Mutating a nanobody against ribosomal protein bL17

The target is large ribosomal subunit protein bL17 from Methylobacterium radiotolerans.

Target sequence: MRHAYRGRRFNRTAEHRKAMFANMSAALIKHEQIITTLPKAKDLRPVVEKLITLGRIDSVHTRRLAMAQLRDADMVKKLFTVLGPRYKGRPGGYCRIMKAGFRQGDNAPLAVIEFVDRDVDARGKDSGPSQVADAA

Starting nanobody, numbered sequentially along the chain: QVQLVESGGGLVQAGGSLRLSCAASGSERGILITGWYRQAPGKQRELVAAILDSGGTHYGDFVKGRFTISRGNAKNTVYLQMNSLSVEDTAVYYCAAAEPRSEDDASQYWGQGTQVTVSS

Modelled complex:
Amino acid sequence: MRHAYRGRRFNRTAEHRKAMFANMSAALIKHEQIITTLPKAKDLRPVVEKLITLGRIDSVHTRRLAMAQLRDADMVKKLFTVLGPRYKGRPGGYCRIMKAGFRQGDNAPLAVIEFVDRDVDARGKDSGPSQVADAA
Amino acid sequence: QVQLVESGGGLVQAGGSLRLSCAASGSERGILITGWYRQAPGKQRELVAAILDSGGTHYGDFVKGRFTISRGNAKNTVYLQMNSLSVEDTAVYYCAAAEPRSEDDASQYWGQGTQVTVSS
């Protein structure tokens, strides 16, 4: 089927983008602060803010919607048990972006995206490589 | 007026390893991001790795698991462990830091660079 073949090609591109945002959203929910490029941070912010809005109202429907986006059951649990309640009284603006700058060559500038009023103890605990270099 | 001092560069044989260090001083607001960039002759600088004060990391695509960025016990020192080096990794490696200036912006600082040369 020619249309099915084209659909598979578009789905592959869309699936890569969906997977990227699912991974970045899960990382942001887990660590509450992540580093990425400025364009990715700007694209991620509305995605994660929609997730926080879902998390404020815990239901079977909202959990299913969040699971479809995050593809990570543990982070869906954190979204509804921790983040949703934390932001229930806030009318929006759950994330902020800080520009780090480092504009060099073809590289997009780096940025930090984080939750407003984030849990600083969540940061970095299980992201990135182990602390082997700290032993030196 | 953040100052960044790189060390650990030098000559290394292909397949070998090297660890770069970047020591920061003079920050009044704290450093949000420390990173490593490299510049080979005739090329533009490219991102190697970056680390948040919170420990989150970000790597350039060419790294492919060969390099690891980390923060030392002293917190003002950041390391780049480089393994499986090839002649294509020959470059001047620069430490860079971002110090928050306002809610959504940061001042950038650069070190003088340290030469890494990989011989075949």

All structures and binding effects described here are computed predictions, and none has been measured.

Is predicted binding gained or reduced with the nanobody mutations L52V, H58L and Q108T? Neither; it's about the same, so the starting design remains the parent sequence. In a shifted pose, the smaller V52 in CDR2 keeps target Q33 and I35 but lets go of I34 and V112. L58 reaches more of the target, and T108 in CDR3 hydrogen-bonds to the target's G101 backbone, so gains may offset losses.

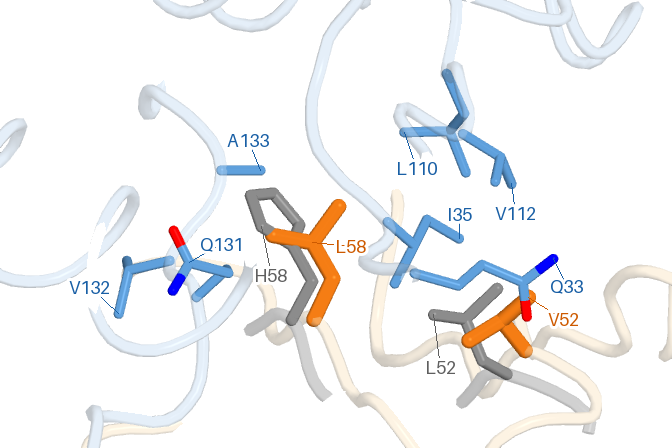
H58L and L52V, with old side chains in gray, new ones in orange, and target residues including Q33, I35 and V112 in blue. In every panel, a dashed line is a polar contact in that particular model; the text goes by what most predictions agree on, which may be fewer bonds.

Do L52F, G56N, E103Y and Q108R undermine the parent sequence's predicted binding? Yes, severely. No reliable bound structure emerges. The original L52 lies against target Q33, I34, I35 and V112, where a rigid ring might not fit, but any of the four mutations could be responsible.

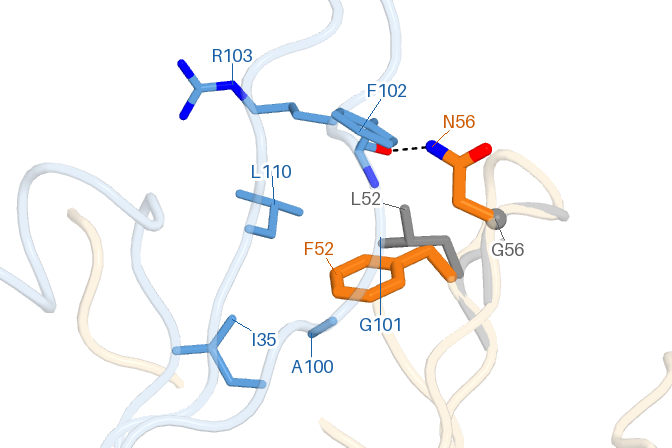
L52F and G56N near target I35, F102 and L110, with the old binder overlaid on the new pose.

Is the L32I, I33A, E99A variant a predicted gain, a loss or neutral? A large loss. The nanobody can no longer be placed with confidence. In the parent sequence, L32 and I33 of CDR1 together cover target I35, M98, A100, F102 and V112, while E99 makes no lasting contact. Altering both hydrophobic residues at once may be costly, though neither is tested alone.

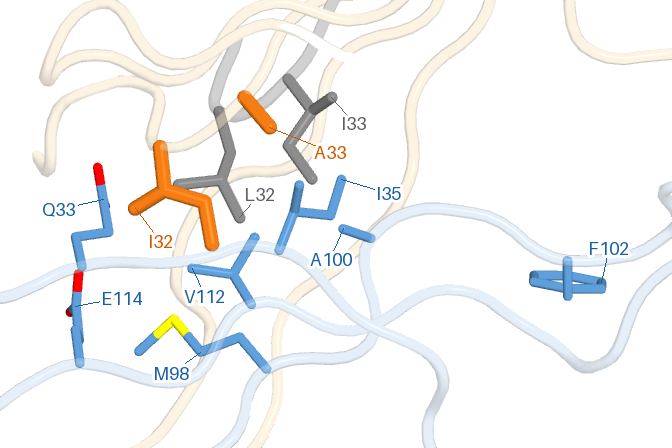
L32I and I33A beside target I35, M98, F102 and V112.

How does the A50V, G55H, A106F, Q108L variant stack up against the parent sequence on predicted binding? Roughly level. V50 meets target I35, F102 and L110, H55 reaches target R123, F106 rests on target K99 and A100, and L108 stays on target F102. The pose moves and binder H58 leaves target I35, and the added packing brings no net benefit.

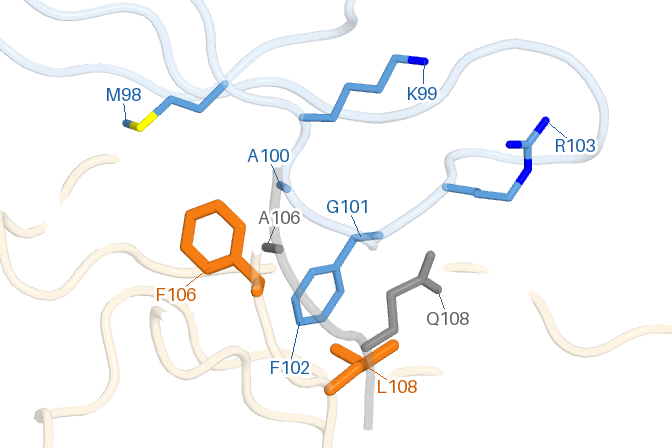
Q108L and A106F along the target stretch from M98 to R103.

Does modelled binding rise or fall with D104L? Neither; it's essentially unchanged. This CDR3 position hydrogen-bonds to target K99 from backbone to backbone, which leucine can do as well as aspartate. The side chain appears to matter little.

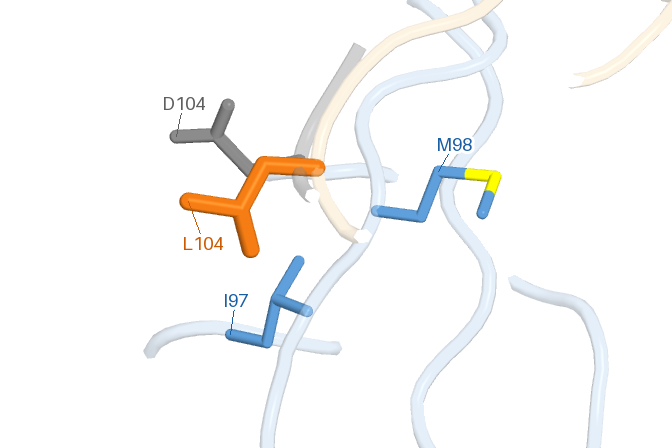
D104L next to target I97 and M98.

Does G55M undermine what the parent sequence is predicted to do well? Yes, badly. G55 in CDR2 has no stable contact, yet methionine leaves the complex without a dependable pose. The contacts don't explain this, and a simple need for glycine is unlikely, since an earlier variant tolerates histidine here.

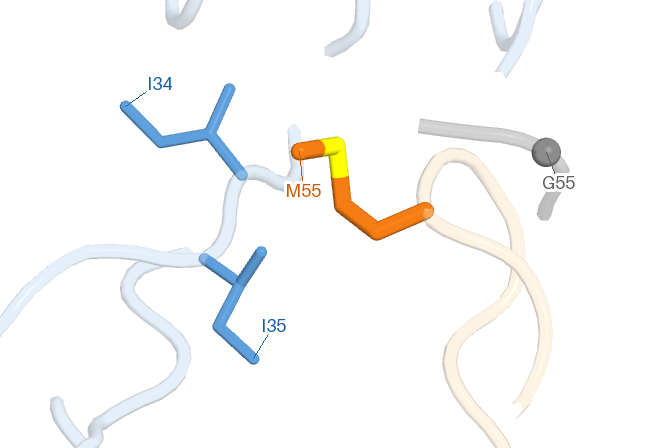
G55M with target I34 and I35.

Do G56M, T57L, Y59M and E103F add up to a gain, a loss or no change in computed binding? A loss. M56 reaches target H31, I34, G124 and P129, L57 also meets P129, and F103 lies on target R96 and V116. However, the nanobody shifts, M59 only grazes the proline that Y59 covered, and binder L52 loses target I34. New contacts need not make a better interface.

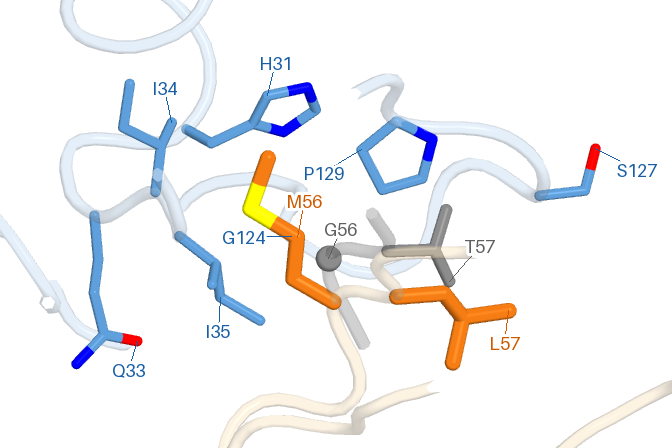
G56M and T57L among target H31, I34, G124 and P129.

Where does the L52A, S102R, D104G, Q108T variant stand against the parent sequence in the predictions? About even. A52 retains only target I35, G104 loses the backbone bond to target K99, R102 finds no steady partner, and T108 stays on target F102. In the altered pose, a new salt bridge from binder D53 to target R118 may help compensate.

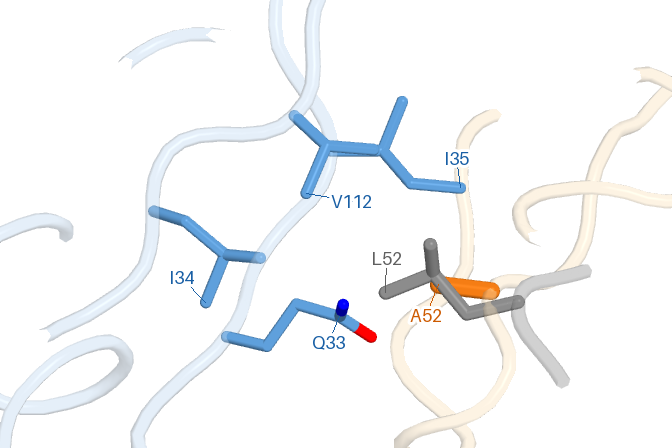
L52A facing target Q33, I34, I35 and V112.

Is expected binding gained or reduced with L52A, A98L and D104G? Greatly reduced, with no trustworthy pose. L52A and D104G are tolerated in the previous variant, so suspicion falls on A98L in CDR3. Alanine there sits against target F102, possibly with little room for leucine, although the two variants differ in other ways too.

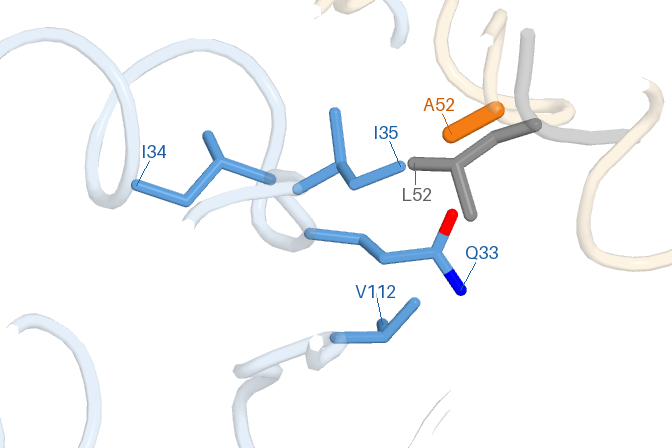
L52A in this variant, with target Q33, I34, I35 and V112.

Do L32I, T34M, L52V and G56Y undercut the parent sequence's predicted binding? No, they build on it substantially, and this variant becomes the parent sequence. Where G56 only brushed target I35, tyrosine spreads over target H31, I34 and I35. I32 keeps target M98 and V112, V52 keeps target Q33 and I35, and M34 makes no stable contact. Binder D53 also gains a salt bridge to target R118. An aromatic ring covering unused surface is a plausible explanation, but the four mutations share the credit.

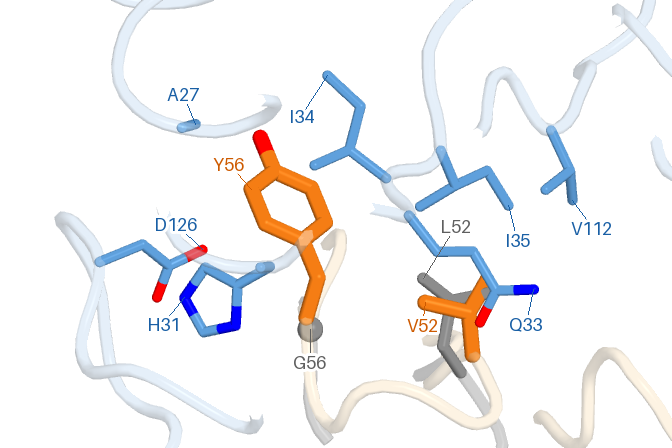
L52V and G56Y against target A27, H31, Q33, I34 and I35.

Does A96F count as a predicted gain, a loss or neutral? Neutral. At the base of CDR3, alanine touches target F102, whereas phenylalanine meets target L110. Binder Y37 gains a hydrogen bond to the F102 backbone, but binder I33 loses target A100 and F102, suggesting an even trade.

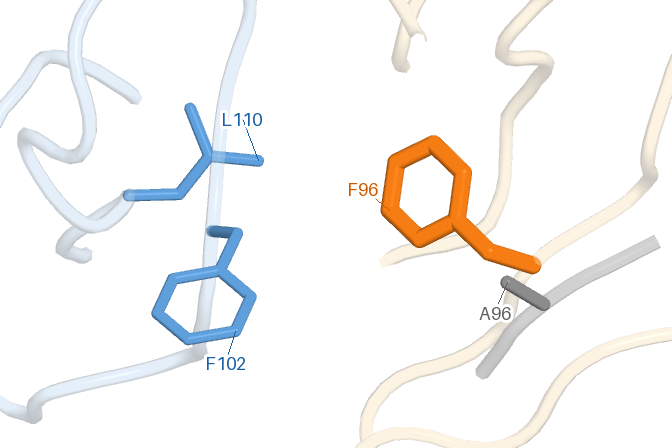
A96F near target F102 and L110.

How does the D53Q, E99A, Q108T variant compare with the parent sequence on modelled binding? Roughly level. Q53 replaces the salt bridge to target R118 with a hydrogen bond and keeps its backbone bond to target Q33, so the charge seems dispensable. Position 99 still has no steady contact, and T108 keeps the bond to target G101 while touching F102.

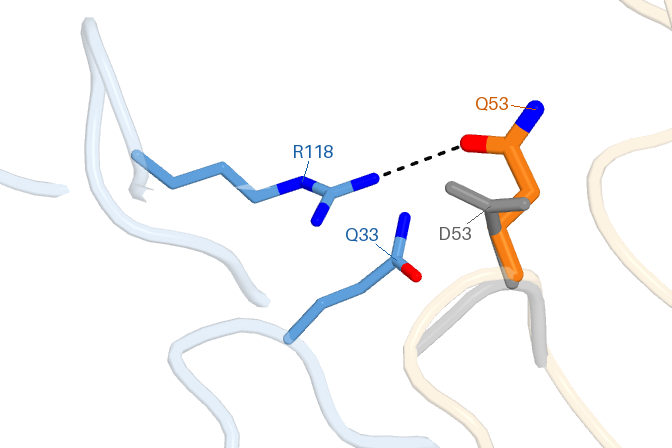
D53Q with target Q33 and R118.

Is predicted binding strengthened or weakened by I33G, D53S, D105T and Q108T? Neither; it holds about steady. G33 gives up packing against target I35, A100, F102 and V112. Meanwhile S53 hydrogen-bonds to target Q33 and R118, T108 bonds to the target backbone at A100 and G101, and T105 remains peripheral. The pose shifts, and new framework contacts with target Q104 and G105 may help cover the loss.

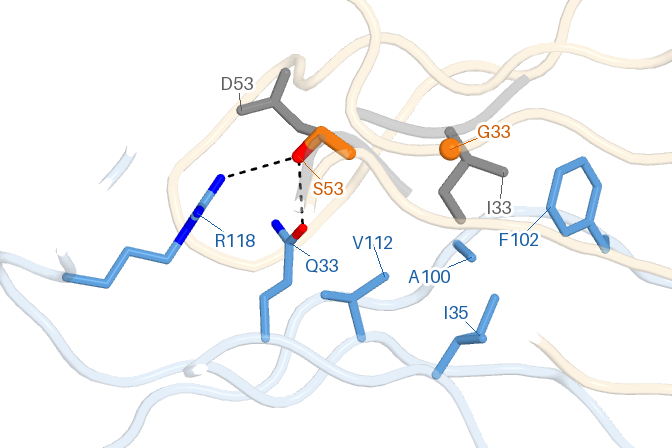
D53S and I33G with target Q33, I35, F102 and R118.

Do D53Q, H58L and Q108T undermine the parent sequence's computed binding? No, they improve it slightly, and all three are carried forward. Q53 again hydrogen-bonds to target R118, and T108 touches target F102. L58 gives up histidine's hydrogen bond to target Q104 but stays on I35. Leucine may suit that nonpolar neighbour, as the other two mutations are neutral when combined with E99A, but the comparison is not exact.

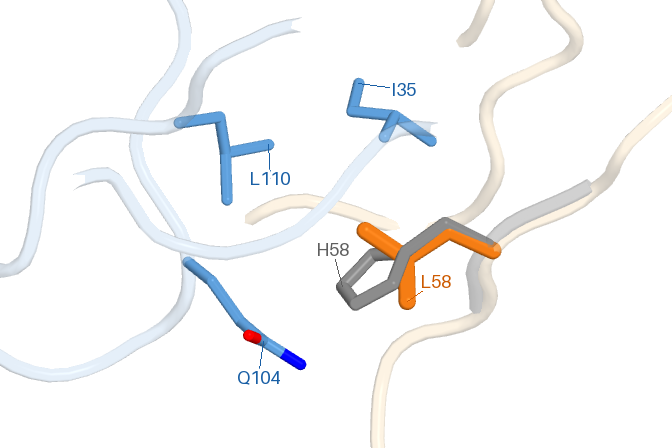
H58L beside target I35, Q104 and L110.

Is the I33G, Q53S, D105T variant a gain, a loss or neutral for expected binding? Neutral. G33 drops out of the interface, S53 keeps the backbone bond to target Q33 but loses R118, and T105 only skims target M98 and K99. The nanobody resettles, with its R45 and E46 engaging target Q104, which may make up the difference.

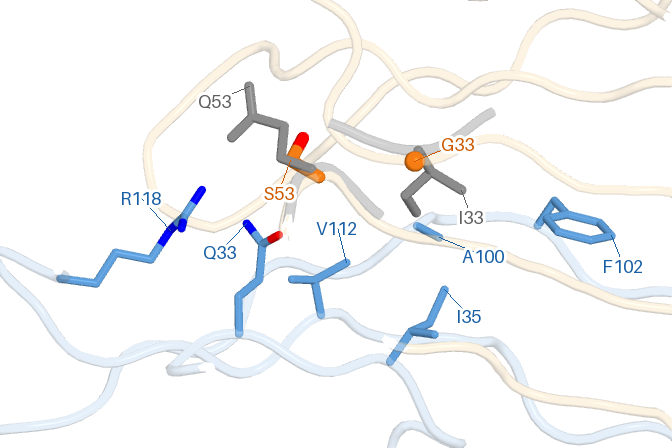
Q53S and I33G near target Q33, I35, V112 and R118.

How does A50F stack up against the parent sequence on predicted binding? Ahead of it, and the mutation is kept. Alanine at this CDR2 position hardly reaches target I35, while phenylalanine presses against target F102 and L110. As the only mutation, it earns the credit, probably by filling a hydrophobic gap beside another aromatic ring.

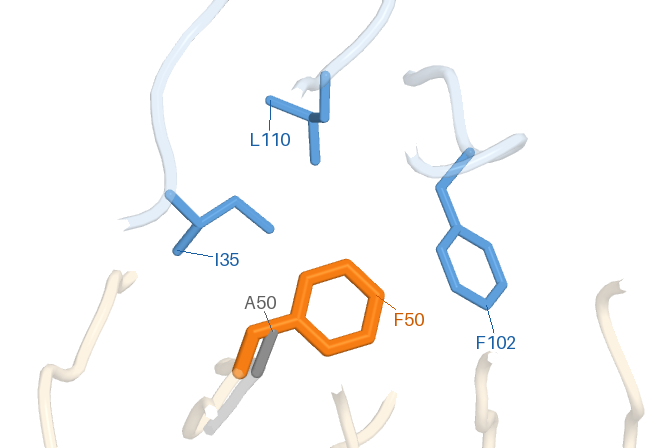
A50F with target I35, F102 and L110.

Is modelled binding gained or reduced with F50A, V52A, A98I and D105T? Reduced. A50 gives up target F102 and L110, A52 loses target Q33, and I98 touches target A100 in place of F102, while T105 stays marginal. Removing the helpful ring at 50 probably contributes, though the other mutations may add to the cost.

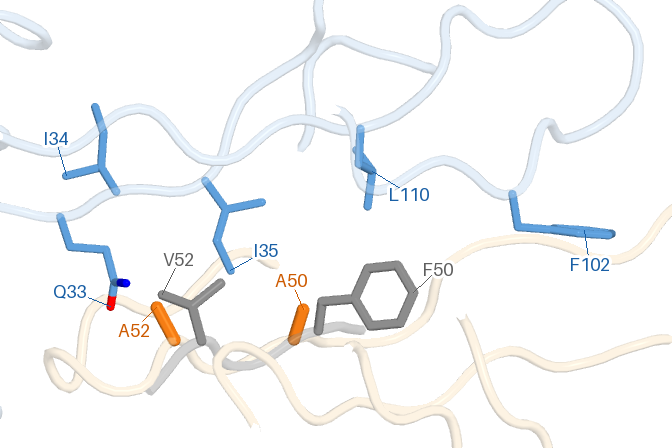
V52A and F50A facing target Q33, I35, F102 and L110.

The best design overall carries L32I, T34M, A50F, L52V, D53Q, G56Y, H58L and Q108T. It is predicted to bind far better than the starting nanobody, with a confidently modelled interface.

Final sequence: QVQLVESGGGLVQAGGSLRLSCAASGSERGIIIMGWYRQAPGKQRELVAFIVQSGYTLYGDFVKGRFTISRGNAKNTVYLQMNSLSVEDTAVYYCAAAEPRSEDDASTYWGQGTQVTVSS

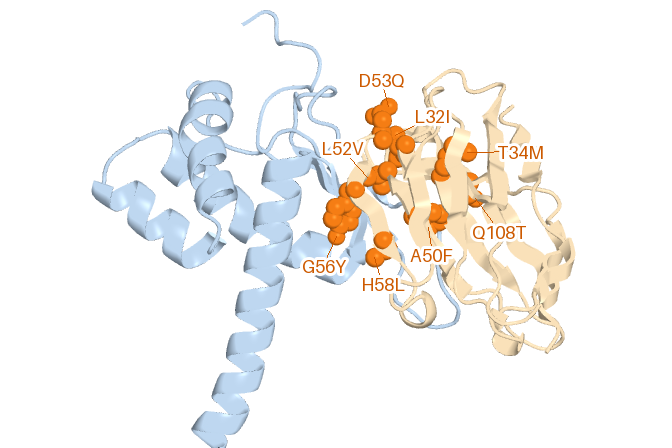
The whole final complex, with the target in pale blue, the nanobody in pale orange and side chains that differ from the start as orange spheres.

What does this target want from a binder? The predictions favor hydrophobic cover for its strand residues I35, M98, L110 and V112 and for F102 in the adjoining loop. The clearest evidence is for phenylalanine at binder position 50. Tyrosine at 56, lying across target A27, H31, I34 and I35, belongs to the largest improvement. Aliphatic side chains at binder 32, 33, 52 and 58 extend the cover, although glycine is tolerated at 33 in variants with Y56. Binder Y37, A96, A98, T108 and W110 surround target F102.

Around that patch, the predictions favor a polar residue at binder 53, charged or not, near target Q33 and R118, and CDR3 backbone bonds to target K99. They argue against methionine at 55 and a return to alanine at 50. Larger side chains at 98, phenylalanine at 52 and arginine at 108 also call for caution, since they appear only in variants predicted to bind worse, though always alongside other mutations.